# Mutations in a nanobody designed against RecX

The target was the regulatory protein RecX from Eubacteriales.

Target sequence: MASSRSKELYRVLKAKGYPDDFCRELAYRQLNTDYTATRMLGYLYRISELRIEDVVDEMLAIQSDRNAIIQKKELEQAQAAINRMYREGLGSER

Starting nanobody, numbered sequentially along the chain: EVQLVESGGGLVQAGGSLRLFCAASGFTLSDYSVAWLRQAPGKRREWVAYIFISGYTHYADSVRDRFTISRDNAKNTVSLQMNSLKPEDTAIYFCAAFGNYYDESRGRGQFSMHWGQGTQVTVSS

This is the structural model for those sequences.
Amino acid sequence: MASSRSKELYRVLKAKGYPDDFCRELAYRQLNTDYTATRMLGYLYRISELRIEDVVDEMLAIQSDRNAIIQKKELEQAQAAINRMYREGLGSER
Amino acid sequence: EVQLVESGGGLVQAGGSLRLFCAASGFTLSDYSVAWLRQAPGKRREWVAYIFISGYTHYADSVRDRFTISRDNAKNTVSLQMNSLKPEDTAIYFCAAFGNYYDESRGRGQFSMHWGQGTQVTVSS
């Protein structure tokens, strides 16, 4: 189910005159979370002249940032689990 | 194993044509949007053409009407037909597959991007 921010993103992209297929791809496939849609909406509101290429570049930057945040959280959780194992005895008991 | 491999590059005279191929193994390319990018020596990487899952295509102004991107889902490839080549088209050409997919192991959507190694296109005057 599309997020409410993704539905807003679709409408804003359409209002700017981009082709419908592009608008659907961005809002409902590529930027389909509240985080990603909100980031793109902020970008679209700041910049008055945007080529499709510029919008695609920003989409990739947003997704790269999101991936980095997720990877950092996953690594932190994995390290915490390993540390917990050592504290709770797998590494310290014999 | 996930791989994306470009081929079809080479040396060609100005005004000539080349067809580049982007072949995927280990994943289904029709589930992704695909782009061709290029990078000339000393220049920034630039978008050349892309094709979305929906079939929507877009071309940079510098290649419009000369280049055509297309999918062949049966062969799991995307191609770039390059006509009326100019010396300024000289670059390393990369294909990239990108999109969100559901990651079963994490139980959530995840954005992924796969790059090829690049194929050299050289257009002599």

All structures and binding outcomes described here were computed, not measured.

## G99D

G99D, in the binder's CDR3, gave lower predicted affinity than the starting design, which remained the incumbent. Neither sequence could be placed reliably on the target, so no contacts explained the difference.

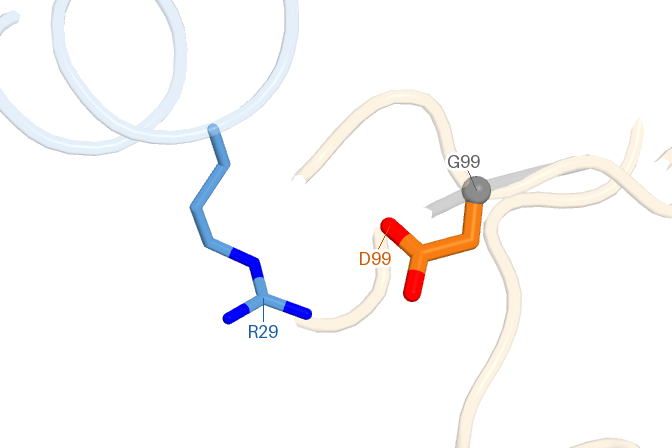
G99D near target Arg29, with the old binder laid onto the new pose, the old side chain in gray, the new one in orange and target residues in blue. The close-ups each come from a single predicted structure, whose polar contacts are dashed; a bond that most other predictions lack is treated as absent in the text.

## Y50F

Predicted affinity was higher with Y50F in CDR2, and this variant became the incumbent. The binder now adopted a well-defined pose, with its Phe50 against target Ile52 and Val56. The mutation removed only a hydroxyl, which suggested that this aliphatic patch of helix suited a fully nonpolar ring.

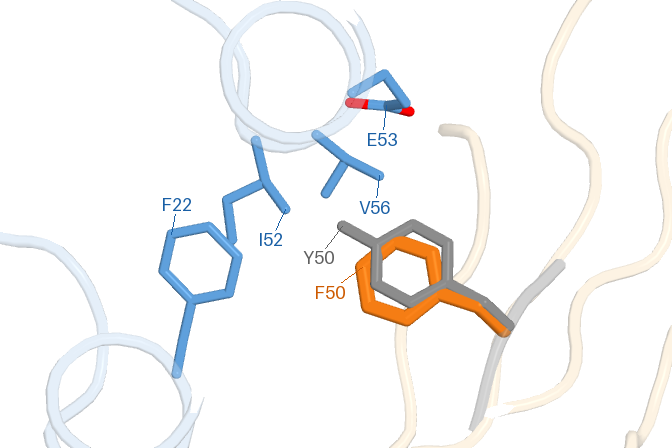
Y50F beside target Phe22, Ile52, Glu53 and Val56.

## F50Y+R108E

The variant F50Y+R108E had lower predicted affinity and was set aside. The restored Tyr50 met target Val56 but not Ile52. In CDR3, Arg108 had formed a salt bridge with target Glu74, whereas Glu108 only grazed target Ile70. Binder Arg106 gained contact with target Glu74, and the backbone of binder Gly109 gained a hydrogen bond to target Arg66, apparently without compensating. The hydroxyl, the charge reversal or both could have been responsible.

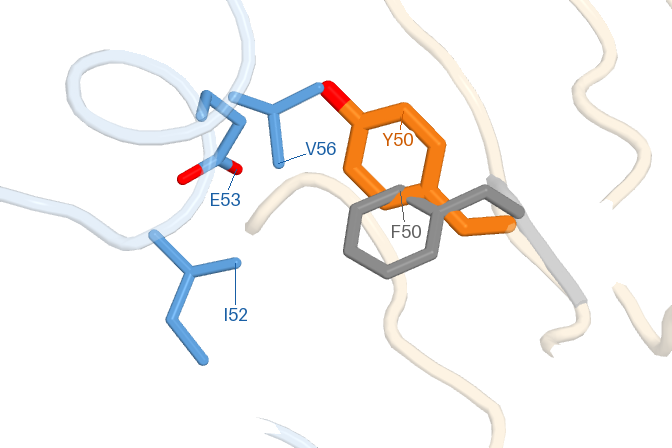
F50Y with target Ile52, Glu53 and Val56.

## N100I

With N100I in CDR3, predicted affinity was far lower. The incumbent's Asn100 had hydrogen-bonded to the backbone of target Arg29 and Gln30, while the variant had no dependable pose. An isoleucine side chain cannot make such bonds, and it probably left those polar groups without a partner.

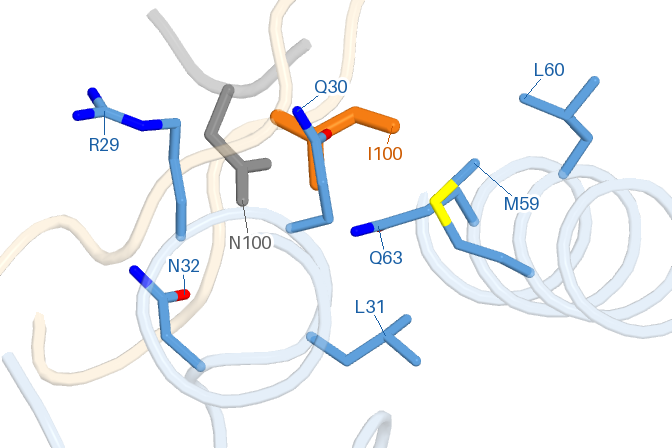
N100I laid onto the earlier design's pose, among target residues including Arg29, Gln30 and Asn32.

## Y56F+M113L

Combining Y56F+M113L also gave much lower predicted affinity. In the incumbent, Tyr56 of CDR2 lay against target Pro19, Asp21 and Phe22, and Met113 of CDR3 against target Leu60. The variant's placement was uncertain. Branched leucine may have fitted less well than flexible methionine, but this pair alone could not separate that effect from the loss of the hydroxyl.

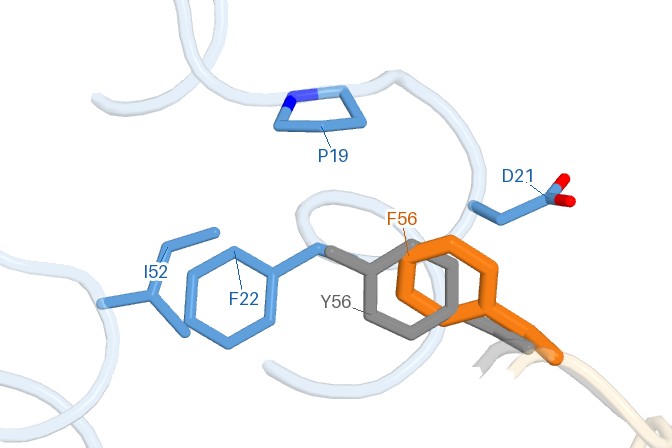
Y56F superimposed on the earlier design's pose, with target Pro19, Asp21, Phe22 and Ile52.

## H58F

The CDR2 mutation H58F left predicted affinity far lower than the incumbent's. Binder His58 had rested on target Ile52 and Glu53 and hydrogen-bonded to the latter. With phenylalanine, no reliable complex emerged. A ring alone therefore seemed insufficient, probably because the target carboxylate needed a hydrogen-bond donor.

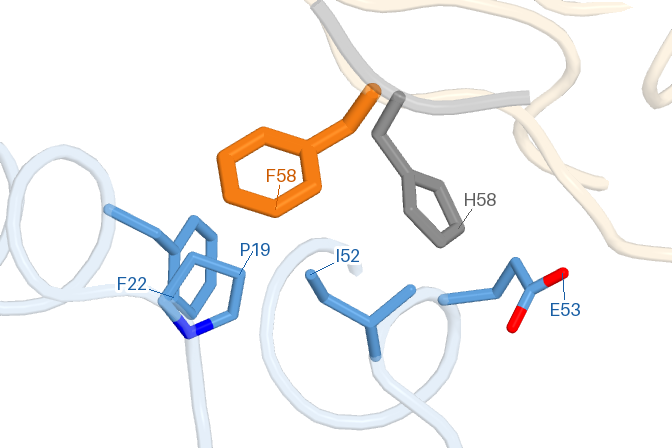
H58F near target Pro19, Phe22, Ile52 and Glu53.

## S54K

Predicted affinity was much lower for S54K, also in CDR2. The incumbent's Ser54 had made no consistent contact with the target, and the variant lacked a settled pose, so lost contacts did not explain the result. A long, charged side chain may simply have been hard to accommodate there.

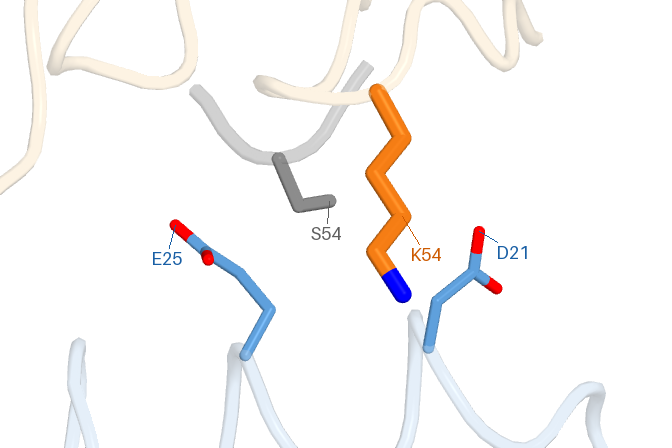
S54K with target Asp21 and Glu25.

## M113F

M113F gave lower predicted affinity and was not kept. Binder Met113 had leaned on target Leu60, whereas the phenylalanine variant could not be positioned with confidence. Both side chains are hydrophobic, so shape or flexibility probably mattered at this site.

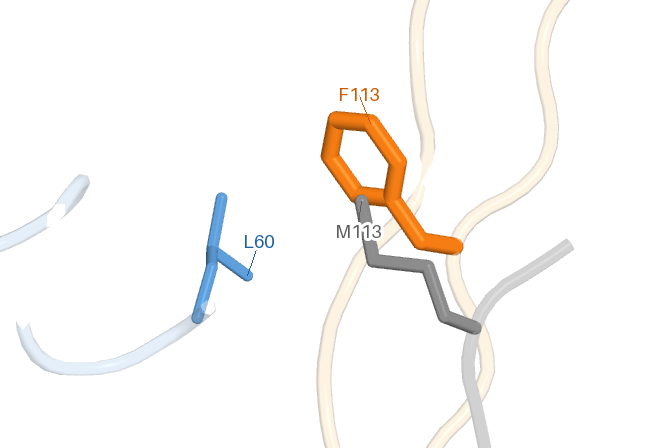
M113F next to target Leu60.

## F52N

For F52N in CDR2, predicted affinity was far lower. The incumbent's Phe52 had packed against target Phe22 and Glu25, and the pose became uncertain without it. A small, polar amide presumably could not replace the broad ring surface that met the target's own phenylalanine.

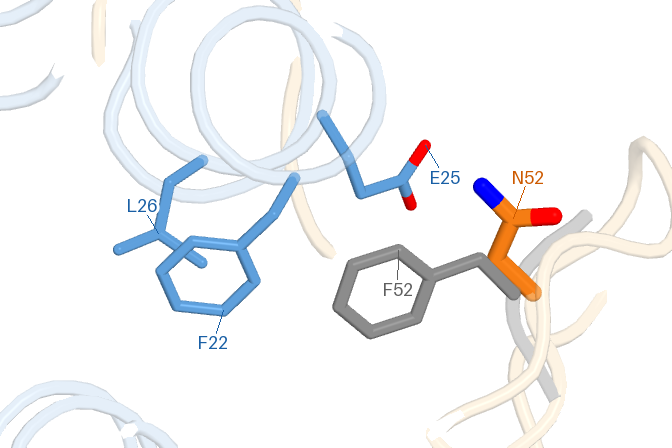
F52N laid onto the earlier design's pose, with target Phe22, Glu25 and Leu26.

## G109Y

G109Y in CDR3 gave far higher predicted affinity and joined Y50F in the incumbent. Binder Gly109 had only brushed target Arg66. Tyr109 hydrogen-bonded to that residue through its backbone and also packed against Asn32 in a target loop. Elsewhere, binder Phe98 exchanged its contact with target Leu60 for one with Gln30, and binder Arg108 gained contact with target Ile70. Tyrosine plausibly both added contact surface and restrained a loop that glycine had left flexible.

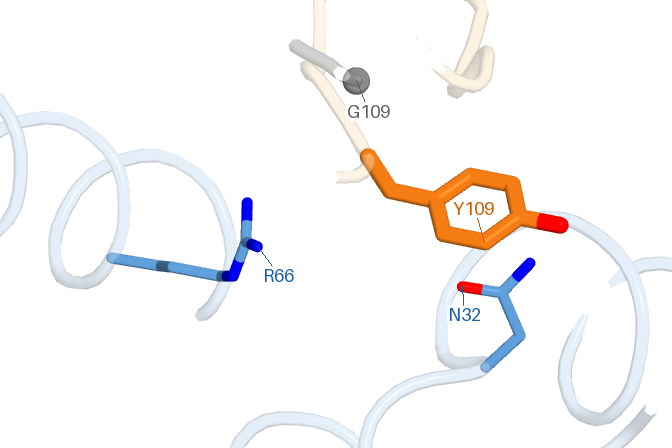
G109Y with target Asn32 and Arg66.

## Y56N+R106N

Against the new incumbent, Y56N+R106N had much lower predicted affinity. Binder Tyr56 had covered target Pro19, Asp21 and Phe22, and Arg106 in CDR3 had formed a salt bridge with target Glu74. The variant, which had no trustworthy pose, gave up an aromatic ring and a positive charge together, so this comparison could not assign the loss to either.

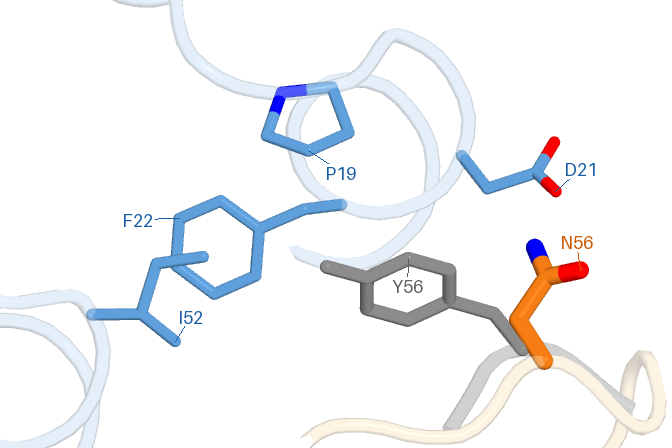
Y56N overlaid on the earlier design's pose, near target Pro19, Asp21, Phe22 and Ile52.

## S33A+Y56F

Predicted affinity was higher with S33A+Y56F, and both mutations were carried forward. In CDR1, Ser33 had hydrogen-bonded to target Glu25, whereas Ala33 only skimmed target Glu25 and Gln30. Binder Phe56 retained the contacts with target Pro19, Asp21 and Phe22 and added target Ile52. Nearby, binder Ile53 gained packing and a backbone hydrogen bond with target Glu25, and binder Ser54 met target Asp21. Binder Phe98 lost its contact with target Gln30.

Removing the two hydroxyls may have let CDR2 settle more closely, although neither mutation could be credited alone. The result also pointed to M113L as the likelier cause of the loss in Y56F+M113L, with the caveat that the backgrounds differed.

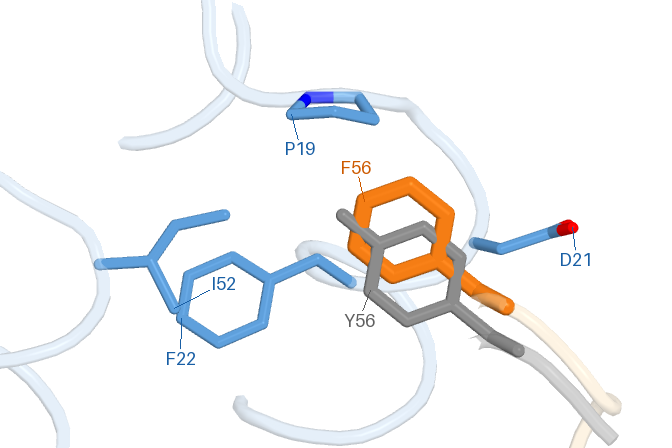
Y56F among target Pro19, Asp21, Phe22 and Ile52.

## R108Y+F111Q

The CDR3 pair R108Y+F111Q gave far lower predicted affinity. In the incumbent, Arg108 lay along target Ile70 and paired with target Glu74, while Phe111 sat against target Leu60 and Gln63. The variant could not be placed reliably. Loss of the salt bridge, of the hydrophobic packing or of both was a plausible cause.

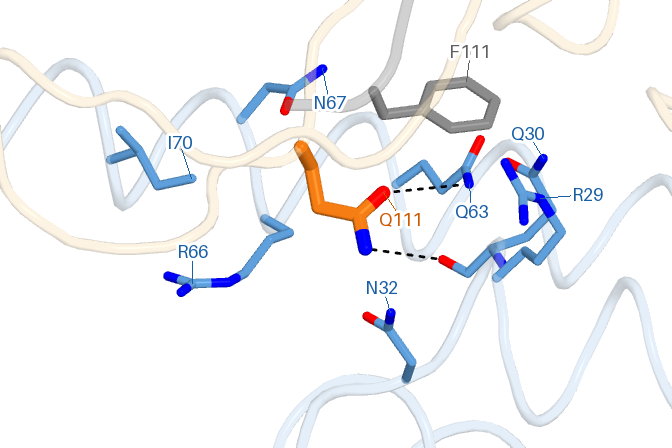
F111Q with target residues including Gln63, Arg66, Asn67 and Ile70.

## F50G

F50G resulted in lower predicted affinity, leaving the incumbent in place. Binder Phe50 had contacted target Glu53 and Val56, but glycine made no lasting contact. Binder Trp47 also lost target Leu60, and binder His58 lost its packing against target Glu53, although binder Ser54 gained a hydrogen bond to target Glu25. Taken with the tyrosine variants, this suggested that position 50 needed nonpolar bulk, perhaps partly to support its neighbors.

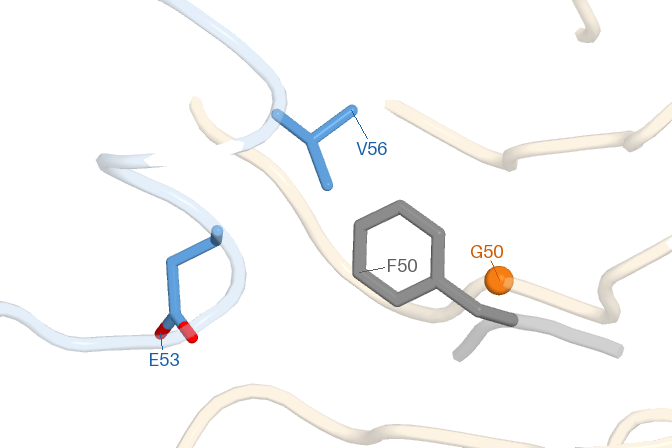
F50G beside target Glu53 and Val56.

## Q110I

Predicted affinity was essentially unchanged by Q110I in CDR3, and the incumbent was retained. Binder Gln110 had made marginal contact with target Asn67, while Ile110 packed against target Ile70. The added hydrophobic contact brought no evident benefit, suggesting that this side chain contributed little.

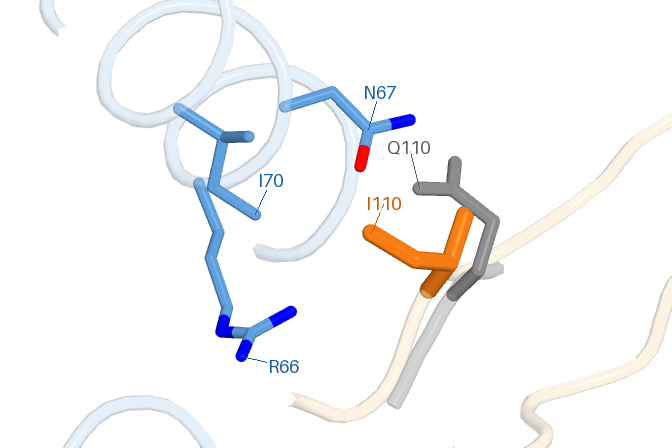
Q110I near target Arg66, Asn67 and Ile70.

## R106H

R106H left predicted affinity about the same and was not adopted. The salt bridge from binder Arg106 to target Glu74 gave way to a glancing contact from histidine. That bridge seemed dispensable, perhaps because binder Arg108 engaged the same glutamate. By inference, Y56N was the more likely source of the loss in Y56N+R106N.

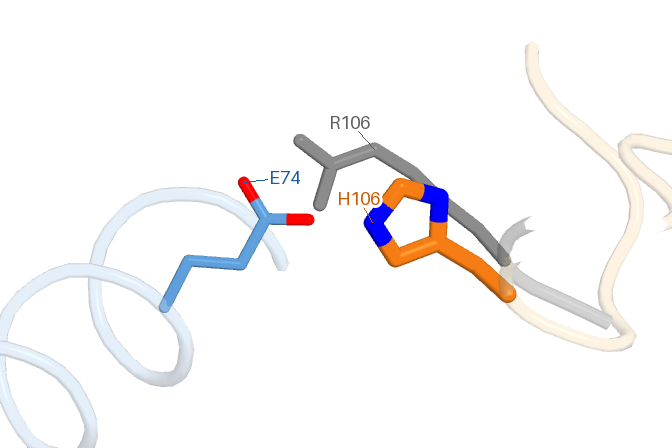
R106H with target Glu74.

## A33K+N100Y

With A33K+N100Y, predicted affinity was far lower. Binder Ala33 had lightly touched target Glu25 and Gln30. Binder Asn100 had packed against target Gln30 and hydrogen-bonded to target Asn32 and the Arg29 backbone. The variant, with larger side chains at both sites, had no well-defined pose. The outcome agreed with N100I in suggesting a need for the asparagine's hydrogen bonds, though crowding by Lys33 may also have contributed.

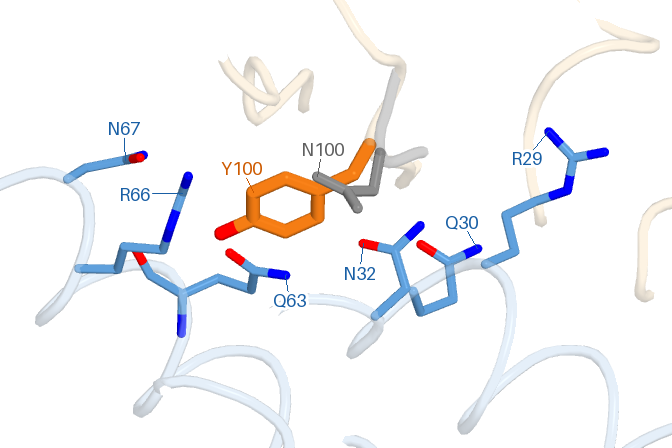
N100Y laid onto the earlier design's pose, with target residues including Arg29, Gln30 and Asn32.

## S33A+Y50F+Y56F+G109Y

The best design overall carried S33A+Y50F+Y56F+G109Y. Its predicted affinity was far higher than that of the starting nanobody, and its interface was modelled with confidence.

Final sequence: EVQLVESGGGLVQAGGSLRLFCAASGFTLSDYAVAWLRQAPGKRREWVAFIFISGFTHYADSVRDRFTISRDNAKNTVSLQMNSLKPEDTAIYFCAAFGNYYDESRGRYQFSMHWGQGTQVTVSS

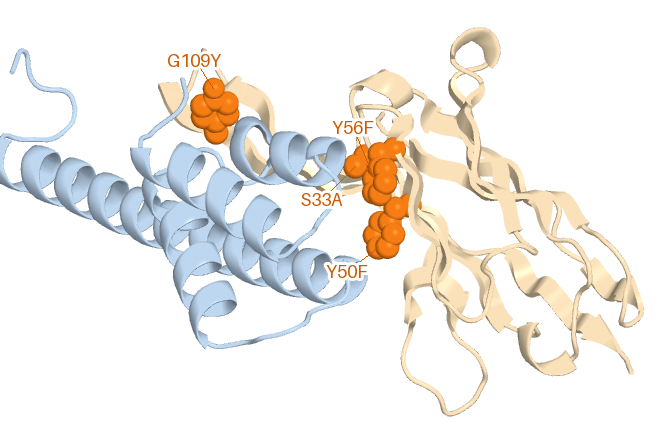
The whole final complex, with the target in pale blue, the binder in pale orange and the side chains that differ from the start as orange spheres.

The predictions favored an aromatic CDR2 face over target Pro19, Phe22, Ile52 and Val56, with phenylalanine at binder positions 50, 52 and 56, accompanied by a small alanine at 33. Beside that face, they favored side chains able to hydrogen-bond: binder His58 for target Glu53, and binder Asn100 for target Asn32 and the Arg29 backbone. Tyrosine was strongly preferred to glycine at binder position 109, where it reached target Asn32 and Thr33 and bonded through its backbone to target Arg66. Binder Trp47, Phe111 and Met113 covered target Leu60, and binder Arg108 paired with target Glu74, although of these four only Met113 was mutated alone.

Binder positions 106 and 110 each tolerated the single mutation tried. The predictions disfavored tyrosine or glycine at 50, asparagine at 52 and probably 56, lysine at 54, and phenylalanine or probably leucine at 113. They also weighed heavily against replacing the hydrogen-bonding side chains at 58 and 100 with purely hydrophobic ones.